The target was a protein from the cyanobacterium Cylindrospermopsis that contains a ribulose bisphosphate carboxylase small subunit domain. The site lay along a helix and its neighbouring loops and strands, and the binder was a nanobody of 126 residues. All structures and binding effects described here were predicted by computation, and none was measured.

Target sequence: MVGIHQFPTDSLPKYGLLHLYPVFGQNSPPLSLVTLDTQEKIRQVLSQGYKITVEYVDKRRFSMGSWQTCGNLHISDYAQAVFALESCLLEHAGEYVRLVVIDPKLKRRVIETIIQRP

Starting nanobody: DVQLVESGGGLVQAGGSLRLSCAASGFTFSDAVMYWGRQAPGKGREWVSGISKDGSRAAYASSVKGRFTISRDNAKNTLYLQMNNLKPEDTALYYCVKLKNPSSFSGYNDDDYAYWGQGTQVTVSS

Predicted complex (target, then binder):
């Protein structure tokens, strides 16, 4: 994967998940909603080969466990994971938001951490 | 069709202030999280600030936190960015941004995932 600093361009490849490209914002610092501790945990689990999914649920559906996904499933890129979490926190202010860590070999959810409560 | 029209940019000396506006149409403004992004000469686009649907929660890049304030007026379909204590490194084309599909937002920051306005130029001289 070549990090191409191009905008606009018609030569950007159409990609599968393995060939993510940064058009812009790849070096963009994260917005301020995700704590430094959470950022470091995201970096740590991704460096170990785990994947991340961000989920939300409102108060009414929380007891039923009816979580829904923010952004892409099984995120492997640090910047994408932090942005997905920050965007979810803004999109679902006043709702539960959690970080889910997935072992891709076992296809199992190994950690579920609530980041935001109503 | 979504339209985002930025205004309020200009030339200002370091330490000065500007207020940017974005007039939004083509969607229900109060149902959308809104963002400001920017692109400095020779650099990629970067996120500056974001604001929740009702304006109750805001987020900022560390480089602007404490100096910039995002706000919105949902009755006027308008997004704002108050910029204080401007620095030469704030020189950039500033964009109003809306994600195309909030349930699929990612860190790719390309036009496939968001609507961007035409931008308004902010130039900060020393």
């Amino acid at each position: 994967m070549v990090g191409i600093h191009q905008f606009p361009t018609d030569s950007l490849p159409k990609y599968g998940l393995l060939h993510l490209y940064p058009v812009f914002g790849q070096n963009s610092p994260p917005l301020s909603l995700v704590t430094l501790d959470t950022q470091e945990k995201i970096r740590q689990v991704l460096s170990q080969g785990y994947k991340i999914t961000v989920e939300y649920v409102d108060k009414r559906r929380f007891s039923m466990g009816s979580w829904q996904t923010c952004g892409n499933l099984h995120i492997s890129d640090y910047a994408q994971a932090v942005f997905a979490l920050e965007s979810c926190l803004l999109e679902h202010a006043g709702e539960y938001v959690r970080l889910v860590v997935i072992d891709p070999k076992l296809k199992r959810r190994v950690i579920e951490t609530i980041i935001q409560r109503p | 069709d979504v339209q985002l029209v930025e205004s309020g940019g200009g030339l200002v000396q370091a330490g000065g202030s500007l207020r940017l506006s974005c007039a939004a149409s083509g969607f229900t403004f109060s149902d959308a999280v809104m963002y400001w992004g920017r692109q400095a000469p020779g650099k990629g686009r970067e996120w500056v600030s974001g604001i929740s649907k009702d304006g109750s929660r805001a987020a900022y890049a560390s480089s602007v936190k404490g100096r910039f304030t995002i706000s919105r007026d949902n009755a006027k379909n308008t997004l704002y960015l108050q910029m204080n204590n401007l620095k030469p490194e704030d020189t950039a084309l500033y964009y109003c941004v809306k994600l195309k599909n909030p349930s699929s937002f990612s860190g790719y920051n390309d036009d496939d995932y968001a609507y961007w306005g035409q931008g308004t130029q902010v130039t900060v001289s020393s």

Residues are numbered sequentially along each chain, without an antibody numbering scheme. The target's helix presented hydrophobic Phe83 and Leu90 among polar Ser87 and acidic Glu86 and Glu91. At the start, the nanobody met this helix with all three of its binding loops, CDR1, CDR2 and CDR3, while its framework lay against the target's Phe24, Ser28, Leu31 and Ser32. Each trial mutated the parent, meaning the best nanobody so far, and was compared with it.

Trial 1 changed serine 52 to glycine in CDR2 and leucine 99 to arginine in CDR3. The old residues only grazed the target's Leu90 and Ser87, respectively. The variant was far superior by the score and became the parent. Gly52 still grazed Leu90, while Arg99 packed against the target's Glu91. In a shifted pose, the nanobody's Tyr35 left the target's Leu31 and Leu90 to pack on Ser87 and hydrogen-bond to Glu91. The nanobody's Ala59 gained the target's Glu86, and its Glu46 lost the target's Ser28. A long, positive side chain plausibly suited the acidic helix, although the trial did not separate the two mutations.

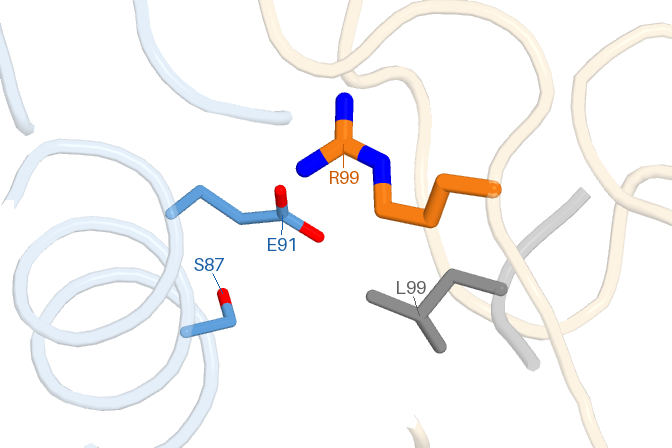
Leucine 99 to arginine beside the target's Ser87 and Glu91, with the old side chain gray, the new one orange and target residues blue. Only one of the repeated predictions is pictured each time, with dashes for its possible hydrogen bonds; the description keeps to bonds found in a majority of the models.

Trial 2 combined valine 33 to alanine in CDR1 with alanine 59 to glutamate in CDR2. The valine had packed on the target's Leu90 and Glu91, and the alanine on Glu86. By the score, the pair was far inferior, and no reliable pose emerged. Lost hydrophobic packing at position 33 or repulsion between the new glutamate and Glu86 could have been responsible.

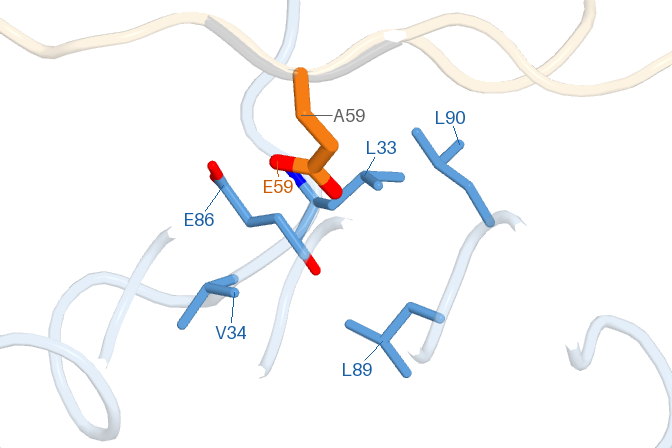
Alanine 59 to glutamate near the target's Leu33, Glu86 and Leu90.

In trial 3, the mutations were arginine 57 to histidine in CDR2 and proline 102 to leucine in CDR3. The arginine had packed on the target's Leu33 and hydrogen-bonded to Gln116 and the Leu89 backbone, while the proline rested on Glu91. This variant proved far inferior and could not be placed with confidence. Histidine probably lacked the reach for both bonds, and losing proline may have loosened the loop.

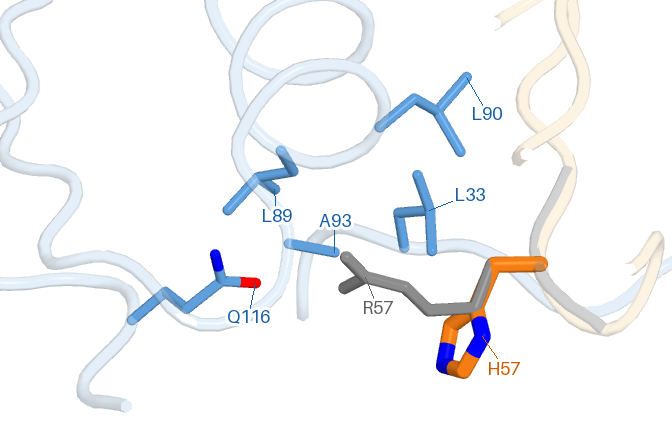
Arginine 57 to histidine near the target's Leu33, Leu89 and Gln116.

Trial 4 changed phenylalanine 105 to leucine and tyrosine 108 to phenylalanine, both in CDR3. Each old ring had touched the target's Phe83, and the first also lay on Cys70 and Gly71. The variant was about level by the score, so the parent was retained. As the pose shifted, Leu105 kept Cys70 and Gly71 but traded Phe83 for the target's Ala84 and Ser87, and Phe108 stayed on Phe83. Similar hydrophobic packing apparently sufficed, even without the tyrosine hydroxyl.

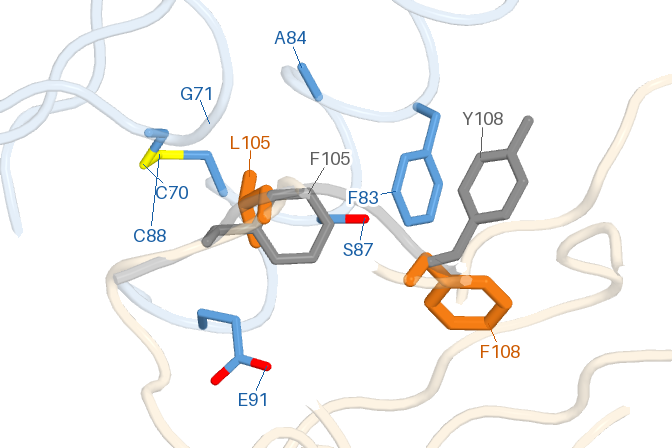
Phenylalanine 105 to leucine and tyrosine 108 to phenylalanine near the target's Cys70, Gly71, Phe83 and Ser87.

Trial 5 paired valine 33 to isoleucine with tyrosine 35 to threonine. The valine had lain on the target's Leu90 and Glu91, while the tyrosine packed on Phe83, Ser87 and Glu91 and hydrogen-bonded to the last. The score marked the variant as far inferior. In a different pose, Ile33 packed on the target's Glu86, Ser87 and Leu90, and Thr35 merely brushed Glu86 and Leu90. Threonine was probably too short to replace the tyrosine, though the isoleucine may have contributed.

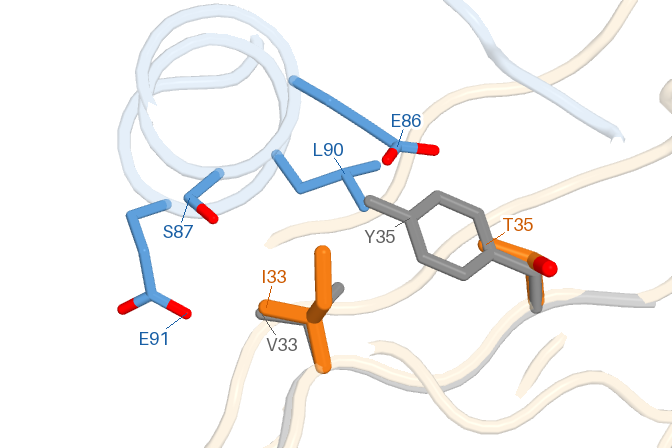
Valine 33 to isoleucine and tyrosine 35 to threonine near the target's Glu86, Ser87, Leu90 and Glu91.

Trial 6 changed that same helix-contacting tyrosine 35 to serine, along with glycine 107 to tyrosine in CDR3, where the glycine had skimmed the target's Asn72. The result was far inferior. Neither new residue held a steady contact, and the shifted nanobody lost the packing of Arg57, Ala59 and Phe105 on the target's Leu33, Glu86 and Phe83, respectively. The tyrosine at position 35 may have been steadying the wider interface, but the added ring could also have disturbed it.

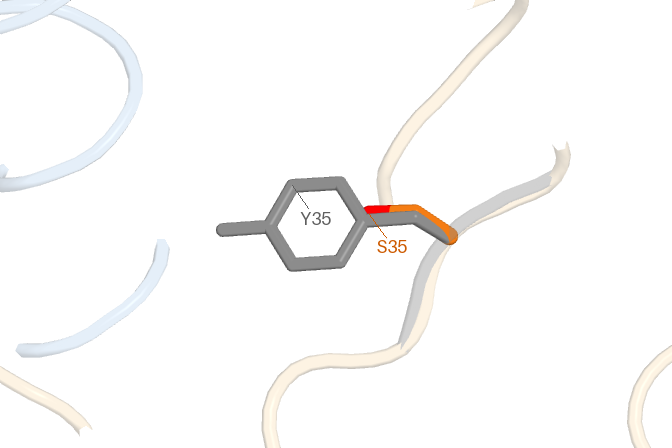
Tyrosine 35 to serine, with no target residue near enough to be drawn.

Trial 7 brought together valine 33 to methionine and tyrosine 108 to arginine, replacing residues that had packed on the target's Leu90 and Glu91 and on Phe83, respectively. It gave a far inferior design by the score, in a different pose. Met33 kept the valine's partners and added the target's Ser87, but Arg108 found no lasting partner. A charged chain may have been a poor substitute for a ring beside Phe83, or methionine too long for its place.

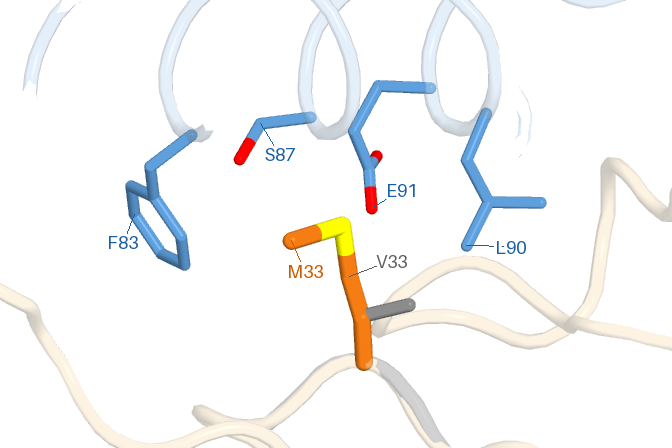
Valine 33 to methionine near the target's Ser87, Leu90 and Glu91.

For trial 8, the mutations were phenylalanine 105 to tyrosine and serine 106 to asparagine. The phenylalanine had packed on the target's Cys70, Gly71 and Phe83, and its CDR3 neighbour lightly touched Gly71 and Asn72. The variant was far inferior, and its position on the target was uncertain. Either added polar group might have crowded the target's loop, but no contacts were available to explain the result.

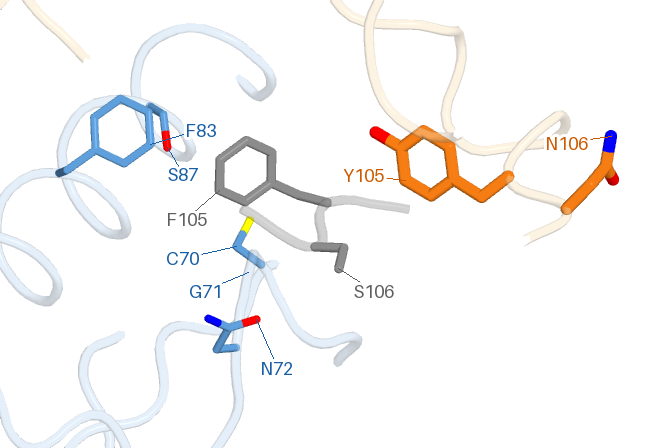
Phenylalanine 105 to tyrosine and serine 106 to asparagine near the target's Gly71, Asn72 and Phe83.

Trial 9 made a single mutation, arginine 99 to serine, at a residue that had packed on the target's Glu91. This alone left the design far inferior by the score. The nanobody adopted another pose, with Ser99 against the target's Gly71 and Asn72. Arginine therefore mattered in this parent, presumably through its length, its charge or both.

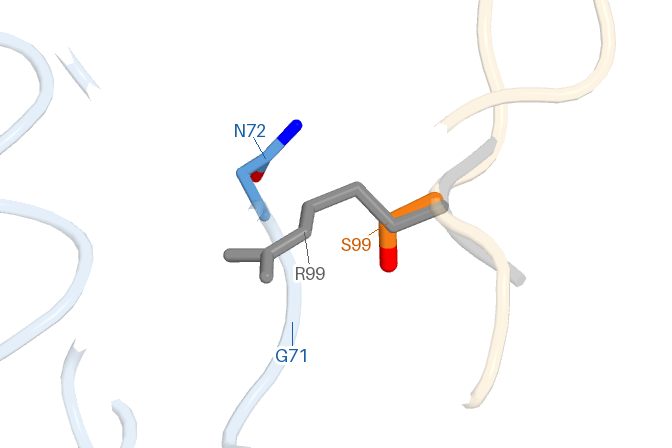
Arginine 99 to serine near the target's Gly71 and Asn72.

Trial 10 changed proline 102 to asparagine and tyrosine 108 to isoleucine, at contacts with the target's Glu91 and Phe83, respectively. The combination was far inferior. The pose shifted, Asn102 made no stable contact, and Ile108 moved to the target's His19. The nanobody's Ser103 also lost its hydrogen bond to the target's Tyr56, suggesting that one or both mutations had displaced CDR3.

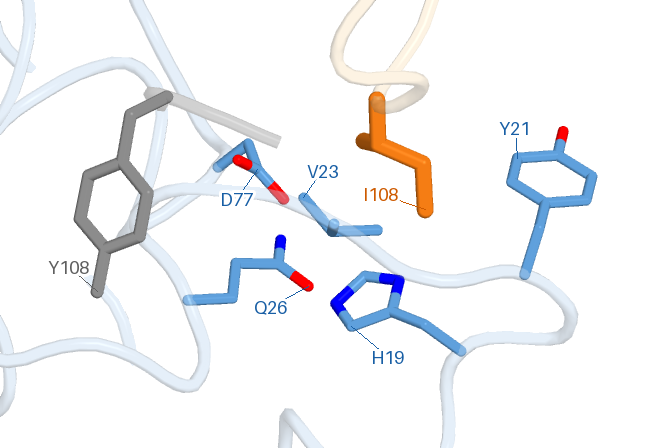
Tyrosine 108 to isoleucine near the target's His19, Tyr21 and Val23.

Trial 11 changed serine 103 to leucine, at the CDR3 residue that hydrogen-bonded to the target's Tyr56. By the score, the mutant was far inferior to the parent. It sat differently, with Leu103 only glancing off the target's Gly71 and Asn72. Leucine has no hydroxyl and is bulkier, so this position likely needed a small hydrogen-bonding side chain.

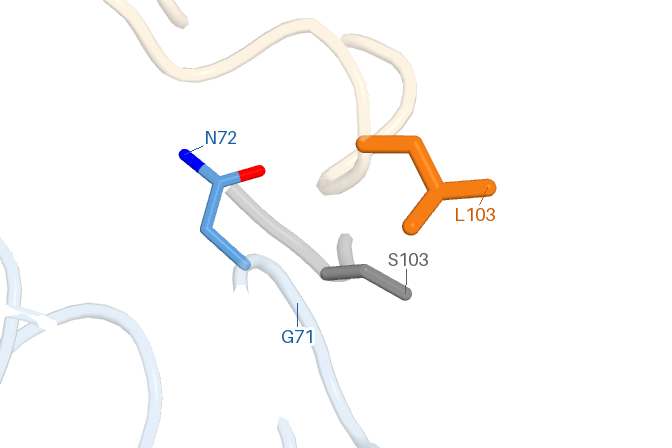
Serine 103 to leucine near the target's Gly71 and Asn72.

In trial 12, the mutation was arginine 99 to asparagine, again at the contact with the target's Glu91. The variant was inferior, though by less than the serine mutant had been. Asn99 hydrogen-bonded to Glu91, but the pose shifted and the nanobody's Ser103 lost its bond to the target's Tyr56. The shorter, neutral amide seemed to replace only part of arginine's contribution.

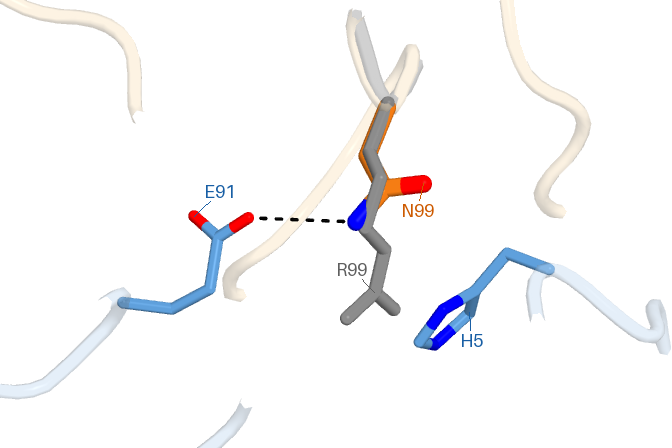
Arginine 99 to asparagine near the target's His5 and Glu91.

Trial 13 combined glycine 52 to serine, restoring the starting residue, with arginine 99 to proline. The glycine had grazed the target's Leu90, and the arginine had lain against Glu91. A far inferior design resulted, with no dependable pose. Losing arginine could have been enough, so the trial said little about position 52.

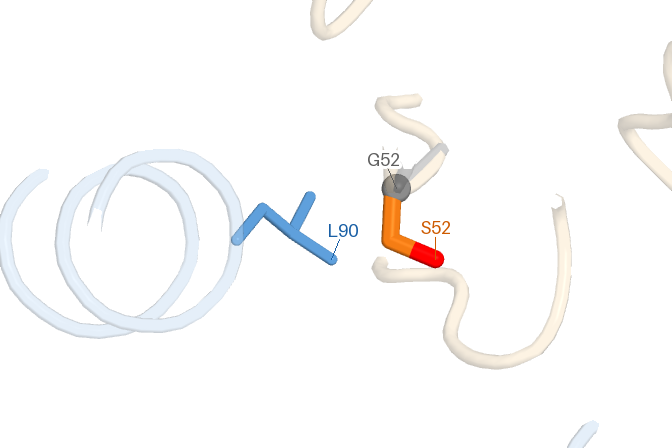
Glycine 52 to serine beside the target's Leu90.

Trial 14 changed glycine 50 to tyrosine in CDR2, where the glycine had made slight contact with the target's Leu90. The score placed the mutant far below the parent, and no convincing complex was predicted. There was probably no room for a large ring so close to the helix.

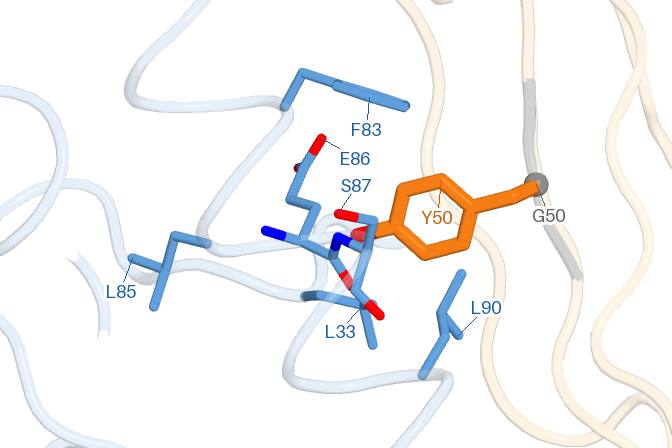
Glycine 50 to tyrosine near the target's Phe83, Glu86, Ser87 and Leu90.

Trial 15 changed arginine 99 to glycine, removing the side chain that packed on the target's Glu91. This design was far inferior and had no well-defined pose. Like the other replacements, it suggested that the position needed reach and polar groups.

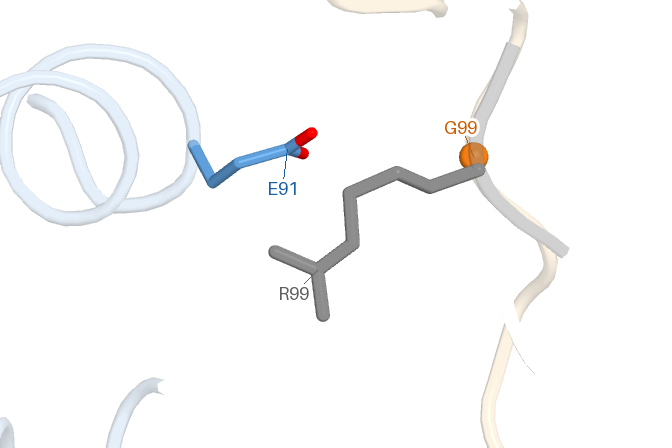
Arginine 99 to glycine beside the target's Glu91.

Trial 16 joined proline 102 to threonine with phenylalanine 105 to methionine. The proline had rested on the target's Glu91, and the phenylalanine on Cys70, Gly71 and Phe83. Together the mutations were far inferior by the score. In a different pose, Thr102 just reached the target's Asn72 and Met105 held no consistent contact. Two more flexible residues may have cost CDR3 its shape.

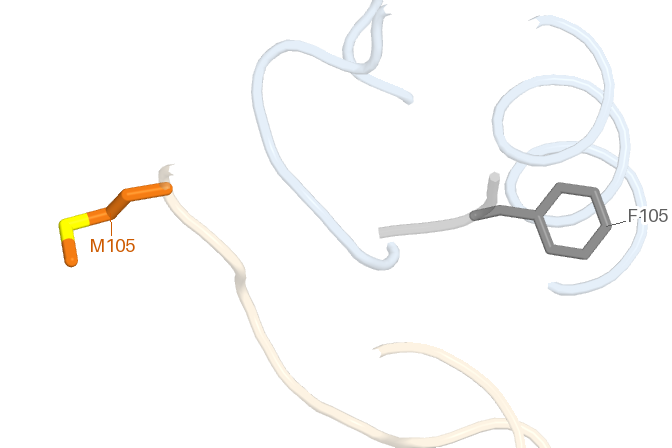
Phenylalanine 105 to methionine, with no target residue within drawing range.

Trial 17 changed tyrosine 35 to proline, at the residue that packed on the target's Phe83 and Ser87 and hydrogen-bonded to Glu91. The mutant was far inferior, and its placement remained unresolved. Like threonine and serine, proline lacked the ring and its far-reaching hydroxyl, and it may also have distorted the nanobody's backbone.

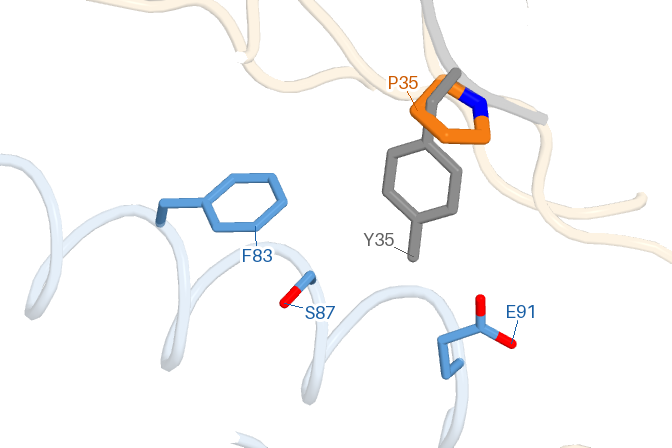
Tyrosine 35 to proline near the target's Phe83, Ser87 and Glu91.

Trial 18 changed glycine 107 to isoleucine, where the glycine had barely reached the target's Asn72. The variant was superior by the score and became the parent. The pose shifted, and Ile107 packed on the target's Phe83. A branched hydrocarbon probably helped by covering that ring. Tyrosine had found no steady contact here, but it had been tried only alongside the loss of the nanobody's Tyr35.

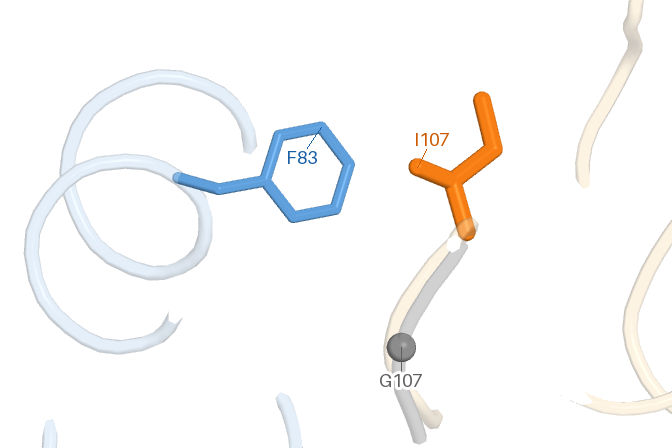
Glycine 107 to isoleucine beside the target's Phe83.

The best design overall thus carried serine 52 to glycine, leucine 99 to arginine and glycine 107 to isoleucine. It was far superior to the start by the score, and its interface was predicted with moderate confidence.

Final nanobody: DVQLVESGGGLVQAGGSLRLSCAASGFTFSDAVMYWGRQAPGKGREWVSGIGKDGSRAAYASSVKGRFTISRDNAKNTLYLQMNNLKPEDTALYYCVKRKNPSSFSIYNDDDYAYWGQGTQVTVSS

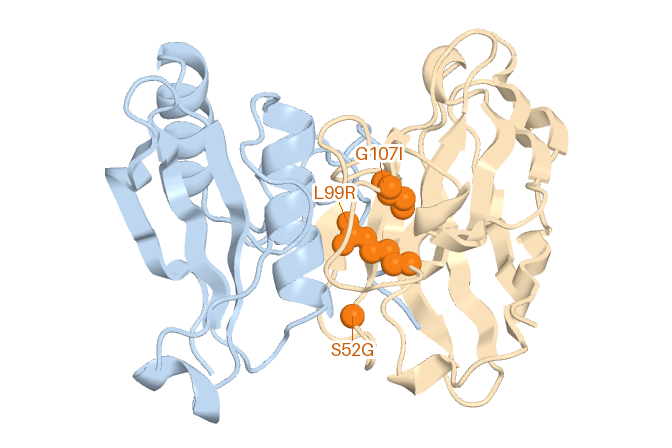
The final complex, with the target pale blue, the nanobody pale orange and the side chains that differ from the start as orange spheres.

The predictions favored hydrophobic cover for the target's Phe83, supplied in the final model by the nanobody's Tyr35, Trp47 and Ile107, together with hydrogen bonds to the helix's polar residues. The nanobody's Tyr35 did both jobs, since its hydroxyl reached the target's Glu91. Position 99 favored long, positive arginine, which in the final pose hydrogen-bonded to the target's Ser87, so its value was probably more than a simple charge pairing with Glu91. Position 103 favored a small polar side chain to bond with the target's Tyr56.

Evidence from paired mutations was less certain. It supported keeping the nanobody's Val33 on the target's Leu90, Arg57 within reach of Gln116 and the Leu89 backbone, and Pro102 on Glu91, with phenylalanine or leucine at nanobody position 105 and an aromatic ring at 108. The predictions argued against bulk at positions 50 and 103, shorter side chains at 35 and 99 and, more tentatively, an acidic residue at 59 facing the target's Glu86.